A leucine on a loop was the landmark of this site on the YolD-like family protein from Peribacillus, with side chains from two helices of a 91-residue minibinder gathered around it. All structures and binding changes here were predicted by computation, not observed.

Target: MINDRGAKKWTSIMLPEHVKLLSAWTEEQKLVEKPVLDEQELERIRILVMDSLNYTLPIRVVYWKDGLFTKRTGIVAKVDELNKLIKLDLLSGETFIPIDSIKSVRI

Starting binder: NPISPAQMAEFYRLASDLGKAMKPMIRLVRQPSITREEVERKEREHSEVFDRIEAAHARNASNGNLSAKYSNLIGIGEDGLAMFRREVAAQ

Binder helix 1 ran from target Ile107 past Thr56 to the loop bearing that leucine, Leu91, while helix 3 reached target Arg60 and Leu91. Each mutant was made from the best design so far, the parent. Residues are the binder's unless assigned to the target.

## Mutant 1

With R30W and D79N, predicted binding suffered badly. Arg30 had formed salt bridges with target Asp89 and Glu94 and hydrogen bonds to the nearby backbone; tryptophan merely rested on target Gly93. Asn79 lost the salt bridge to target Arg60. Removing complementary charges was the likely cost.

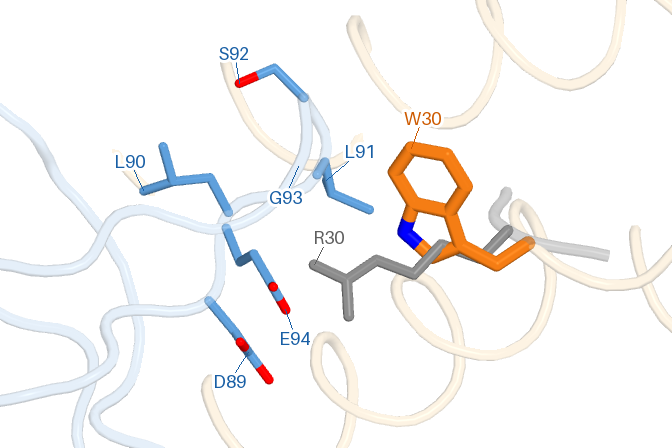
R30W beside target Asp89, Gly93 and Glu94, with the old side chain gray, the new one orange and target residues blue. These views use one predicted model apiece and draw its polar contacts as dashes; only those that persist from model to model count as bonds in the text.

## Mutant 2

The S16G, K20I, E87F mutant was predicted to bind far less favorably than the parent. Gly16 lost serine's hydrogen bond to the backbone of target Tyr55, and may also have loosened the helix. Ile20 still lay against target Thr56, while Phe87 found no lasting partner.

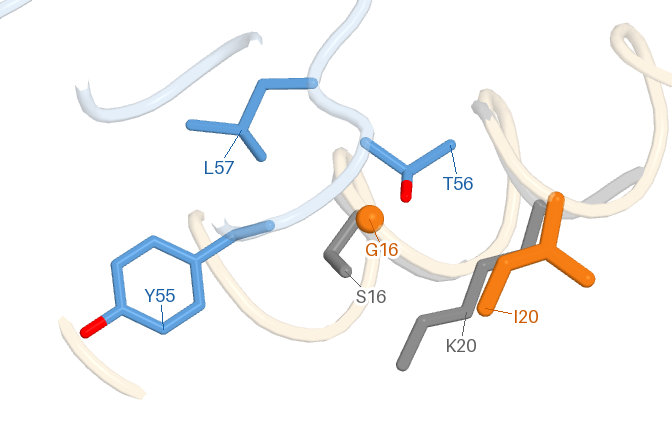
S16G and K20I beside target Tyr55, Thr56 and Leu57.

## Mutant 3

Due to Y12F, V29L and E87R, the modelled interaction was reinforced. Phe12 kept tyrosine's contacts with target Leu57 and Ile107, and Leu29 touched target Leu91 less than valine had. Arg87 gained a hydrogen bond to that leucine's backbone, a plausible benefit, although Arg30 lost its bonds to the target backbone. All three substitutions were carried forward.

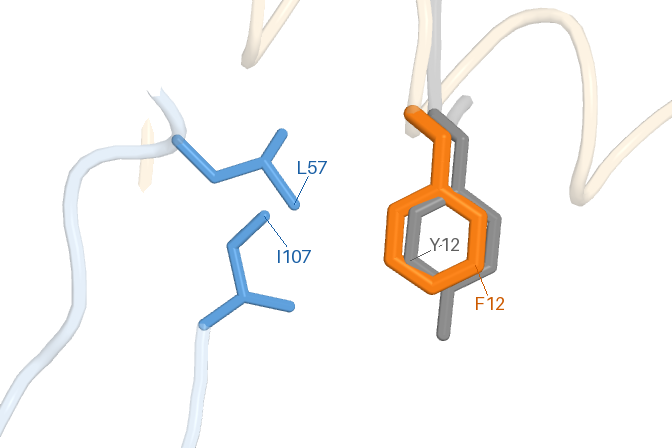
Y12F beside target Leu57 and Ile107.

## Mutant 4

The thing to know about F11Y with K20E is that it weakened the predicted interaction. Tyr11 stayed on target Ile107, and Glu20 even added a hydrogen bond to target Thr56, so the contacts did not explain the loss.

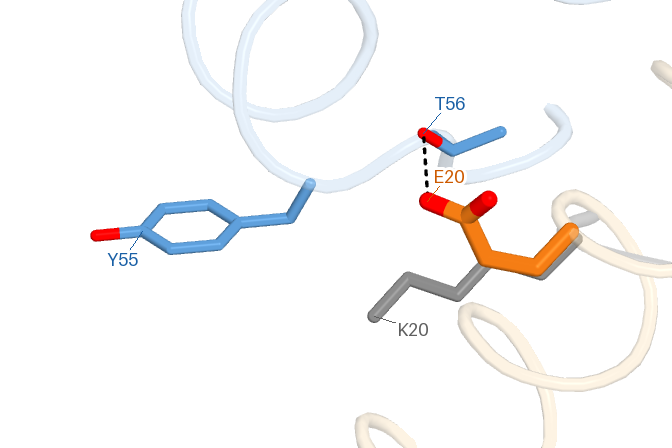
K20E beside target Tyr55 and Thr56.

## Mutant 5

As for F11Y, F12L and K23E, computed binding suffered. Tyr11 and Glu23 kept the old contacts, but Leu12 reached only target Ile107, whereas phenylalanine had also covered target Leu57. The smaller side chain may have left that hydrophobic patch underfilled.

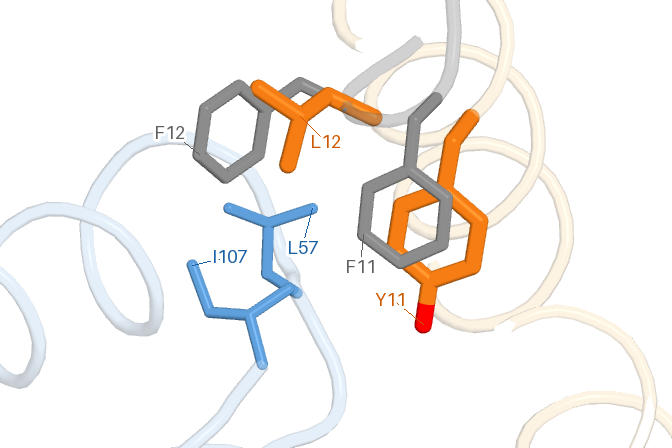
F12L and F11Y beside target Leu57 and Ile107.

## Mutant 6

In simulations of the complex, the R30E, M83F, F84Y mutant was predicted to bind less favorably than the parent. Glu30 lost the salt bridges to target Asp89 and Glu94, which probably repelled it. Phe83 and Tyr84 both drew away from target Leu91, and Arg87 lost its hydrogen bond there.

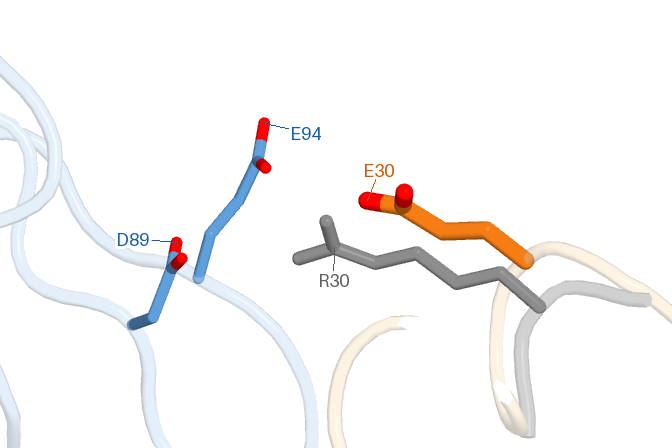
R30E beside target Asp89 and Glu94.

## Mutant 7

Through L29W and R30H, the predicted interaction was undermined. Neither new ring held a steady contact. Histidine, shorter than arginine and mostly neutral, seemed unable to replace the salt bridges to target Asp89 and Glu94. Phe84 and Arg87 also let go of target Leu91.

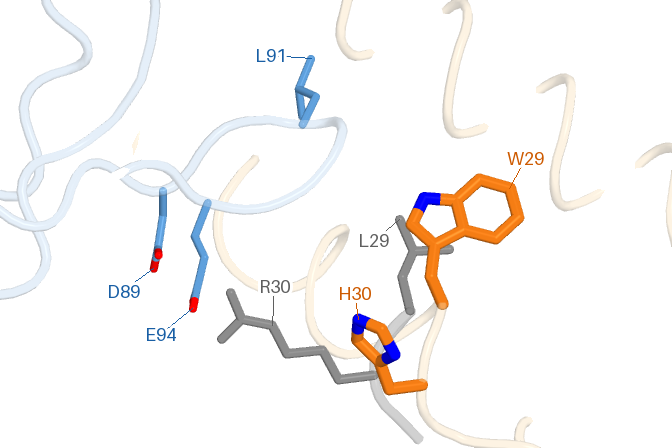
R30H and L29W beside target Asp89, Leu91 and Glu94.

## Mutant 8

The point about M22Y with M83L is that it greatly weakened the computed interaction. Tyr22 settled against target Ile75 and Leu91, which methionine had only grazed, while Leu83 kept target Leu91 but lost Ser92. These modest shifts hardly accounted for so large a drop.

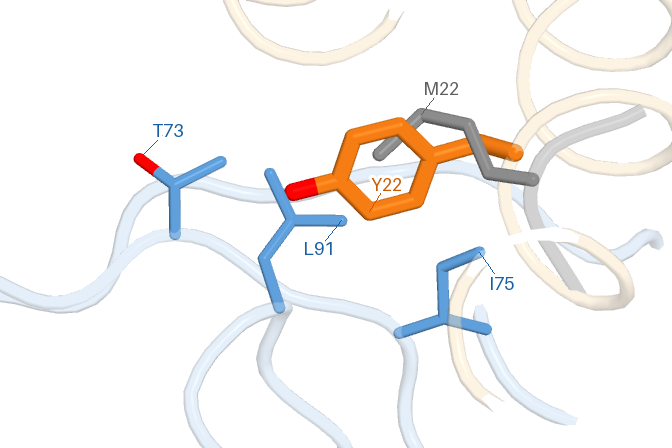
M22Y beside target Thr73, Ile75 and Leu91.

## Mutant 9

With K69Y and R87F, expected binding suffered heavily. Position 69 had no stable partner before or after. Phenylalanine's side chain could not donate arginine's hydrogen bond to the backbone of target Leu91, and Met83 and Phe84 lost packing on the same loop, suggesting a wider loosening.

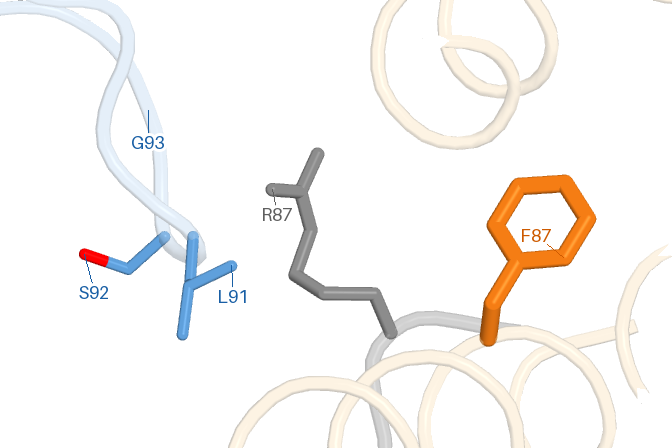
R87F beside target Leu91, Ser92 and Gly93.

## Mutant 10

The F11Y, A15R mutant was computed to bind far less favorably than the parent. Phe11 and Ala15 had both rested on target Ile107, but the mutant could not be placed reliably, leaving its contacts unknown. Arginine may simply have been too large for alanine's space.

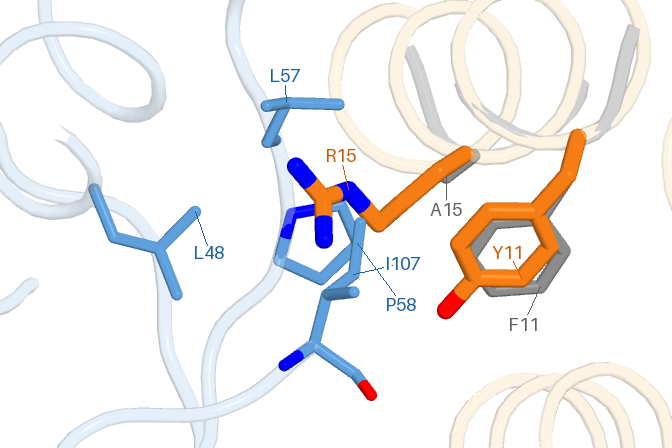
A15R and F11Y laid onto the parent's pose, beside target Leu48, Leu57, Pro58 and Ile107.

## Mutant 11

Owing to K20R, L29N and G80K, the modelled interaction was undermined. Arg20 stayed on target Thr56, Asn29 remained marginal, and Lys80 gained packing and a backbone hydrogen bond at target Leu91. However, Ile26 left target Leu90 and Phe84 left target Leu91, so the long lysine may have displaced better contacts.

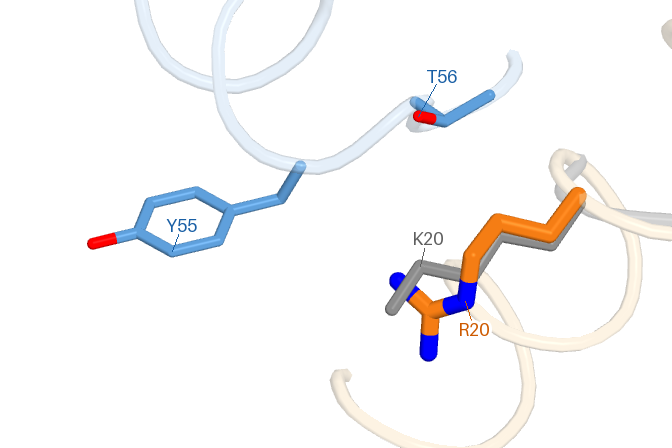
K20R beside target Tyr55 and Thr56.

## Mutant 12

What matters about F12W, L29V and R87Y is that together they weakened predicted binding. Trp12 kept target Leu57 but traded Ile107 for Asp51, and Val29 only brushed target Leu91. Tyr87 lost the hydrogen bond to that leucine's backbone, again hinting that rings suited this position poorly.

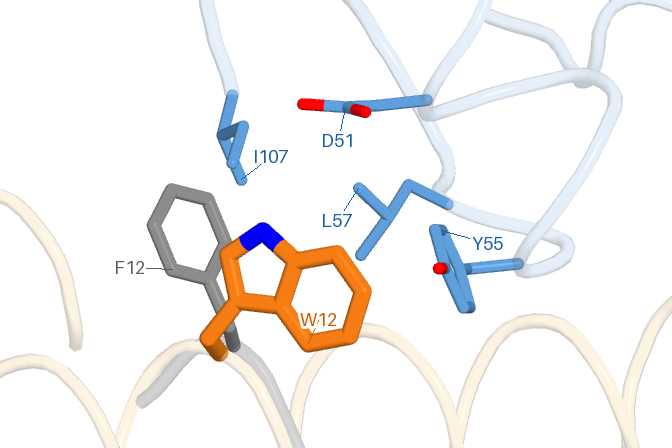
F12W beside target Asp51, Tyr55, Leu57 and Ile107.

## Mutant 13

In the case of F11L and S16N, computed binding suffered severely. Asn16 preserved the bond to the backbone of target Tyr55, but Leu11 lost target Ile107, as did Phe12, and Lys20 came off target Thr56. This stretch of helix 1 apparently sat less snugly.

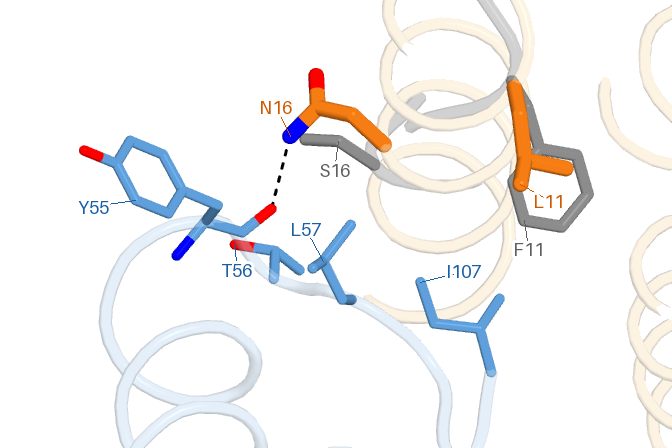
S16N and F11L beside target Tyr55, Thr56, Leu57 and Ile107.

## Mutant 14

In simulations of the complex, the N72S, G80A mutant was predicted to bind more favorably than the parent. Asn72 had hydrogen-bonded to the backbone of target Ile107; Ser72 instead bonded to target Arg60 and Arg106, and Ile76 settled onto that same Arg60. The shorter side chain perhaps allowed a closer approach. Ala80, like glycine, only skimmed target Leu91, but may have steadied helix 3. Both substitutions were kept.

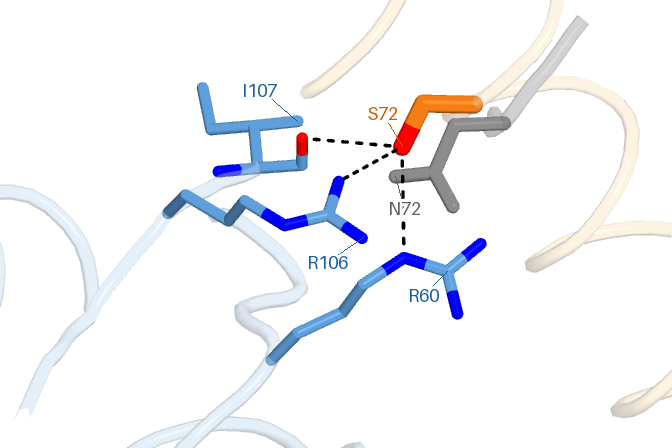
N72S beside target Arg60, Arg106 and Ile107.

## Mutant 15

Due to K20Y and S72Q, the predicted interaction was undermined. Tyr20 remained on target Thr56, and Gln72 still bonded to target Arg106. Both position 72 and Ile76 lost target Arg60, however, as might happen if a longer side chain held the helix away.

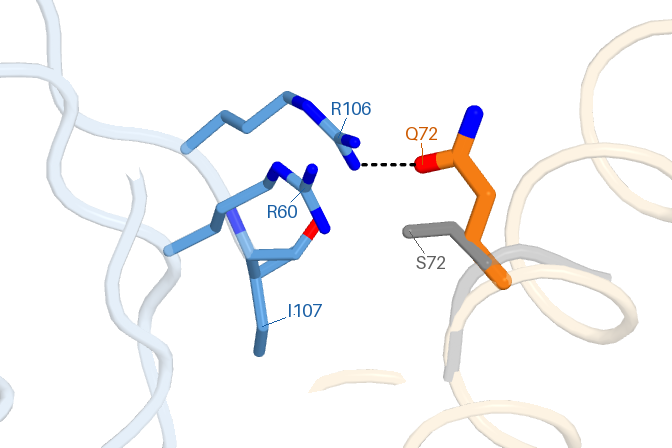
S72Q beside target Arg60, Arg106 and Ile107.

## Mutant 16

The thing to know about A15I with K23R is that it sharply weakened the modelled interaction. Ile15 added target Leu57 and Pro58, and Arg23 added target Ile75. Yet Phe11 lost target Ile107, while Ser72 and Ile76 loosened their hold on target Arg60. The extra bulk probably wedged the surfaces apart.

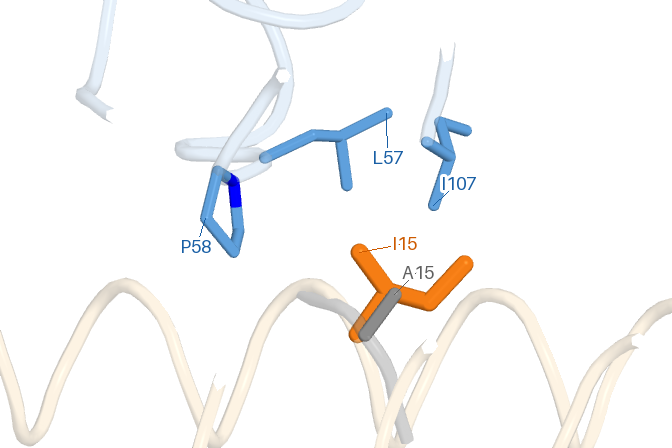
A15I beside target Leu57, Pro58 and Ile107.

## Mutant 17

As for P24A and M83D, predicted binding improved. Position 24 stayed out of contact, but replacing proline may have regularized helix 1. Asp83 kept target Leu91 and gave up Ser92. Leu29 now met target Leu91, Ile76 reached target Ile107, and Arg30 bonded to the backbone of target Gly93, though Arg87 lost its hydrogen bond. Both substitutions entered the parent, their separate shares unresolved.

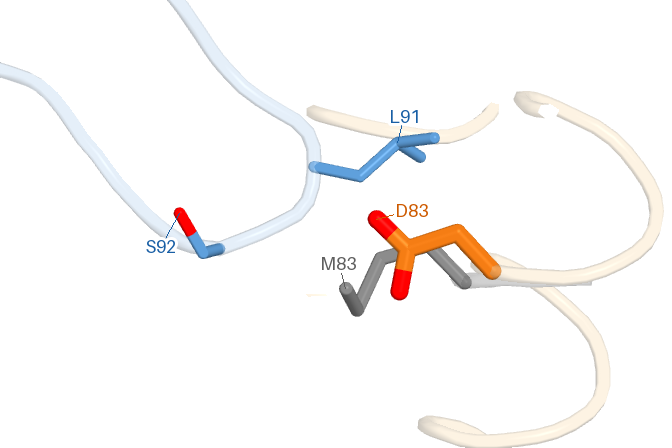
M83D beside target Leu91 and Ser92.

## Mutant 18

The F12M, M22V mutant was predicted to bind less favorably than the parent. Phe12 by now lay across target Asp51, Tyr55 and Leu57, whereas Met12 met only target Ile107. Val22 exchanged target Pro58 for Ile75 and Leu91. Losing the ring's broad face plausibly contributed.

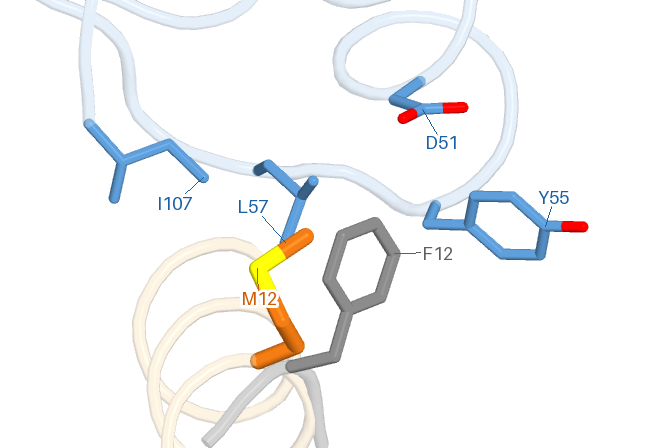
F12M beside target Asp51, Tyr55, Leu57 and Ile107.

## Mutant 19

Through F12M, S72E and D83E, the computed interaction was undermined. Glu72 made a salt bridge with target Arg106 but surrendered serine's hydrogen bonds to target Arg60 and Ile107. Met12 traded target Asp51 and Tyr55 for Ile107, and Glu83 added target Ser92. The new charge pair apparently could not repay the losses.

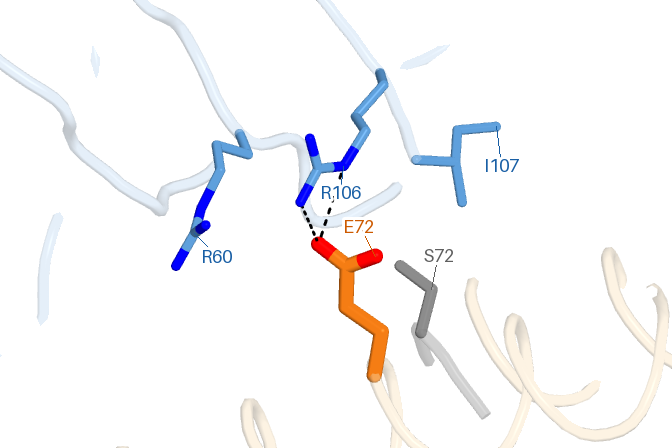
S72E beside target Arg60, Arg106 and Ile107.

## What the target asked of a binder

The best design was mutant 17, carrying Y12F, P24A, V29L, N72S, G80A, M83D and E87R. It was predicted to bind far better than the start, with a confidently modelled interface.

Final binder: NPISPAQMAEFFRLASDLGKAMKAMIRLLRQPSITREEVERKEREHSEVFDRIEAAHARNASNGNLSAKYSSLIGIGEDALADFRRRVAAQ

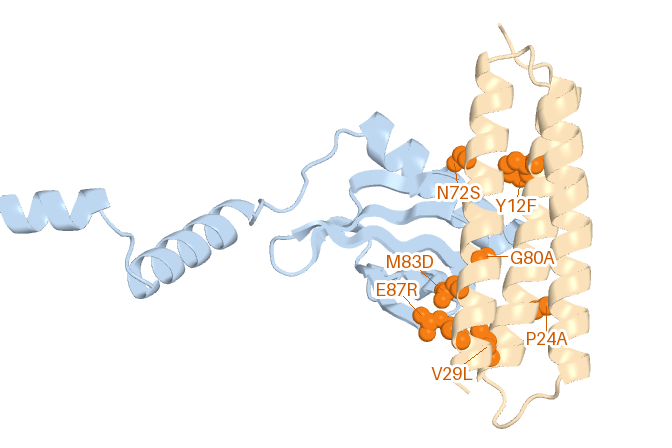
The final complex, with the target pale blue, the binder pale orange and the substituted side chains as orange spheres.

Substitutions always came in groups, so preferences at single positions remain inferences. On helix 1, the predictions favored phenylalanines at 11 and 12 over target Ile107 and Leu57, a small residue at 15, serine at 16 for the backbone of target Tyr55, and lysines at 20 and 23 along target Thr56. They also favored methionine at 22 against target Pro58, alanine over proline at 24, and arginine at 30 facing target Asp89.

On helix 3, they favored a short hydrogen-bonding residue, Ser72, and hydrophobic Ile76 at target Arg60, with Asp83, Phe84 and Arg87 joining Ile26 and Leu29 around target Leu91. They disfavored removing the positive charge at 30, adding bulk at 15 or 72, placing rings at 22 or 87, and gaining new contacts at the expense of established packing.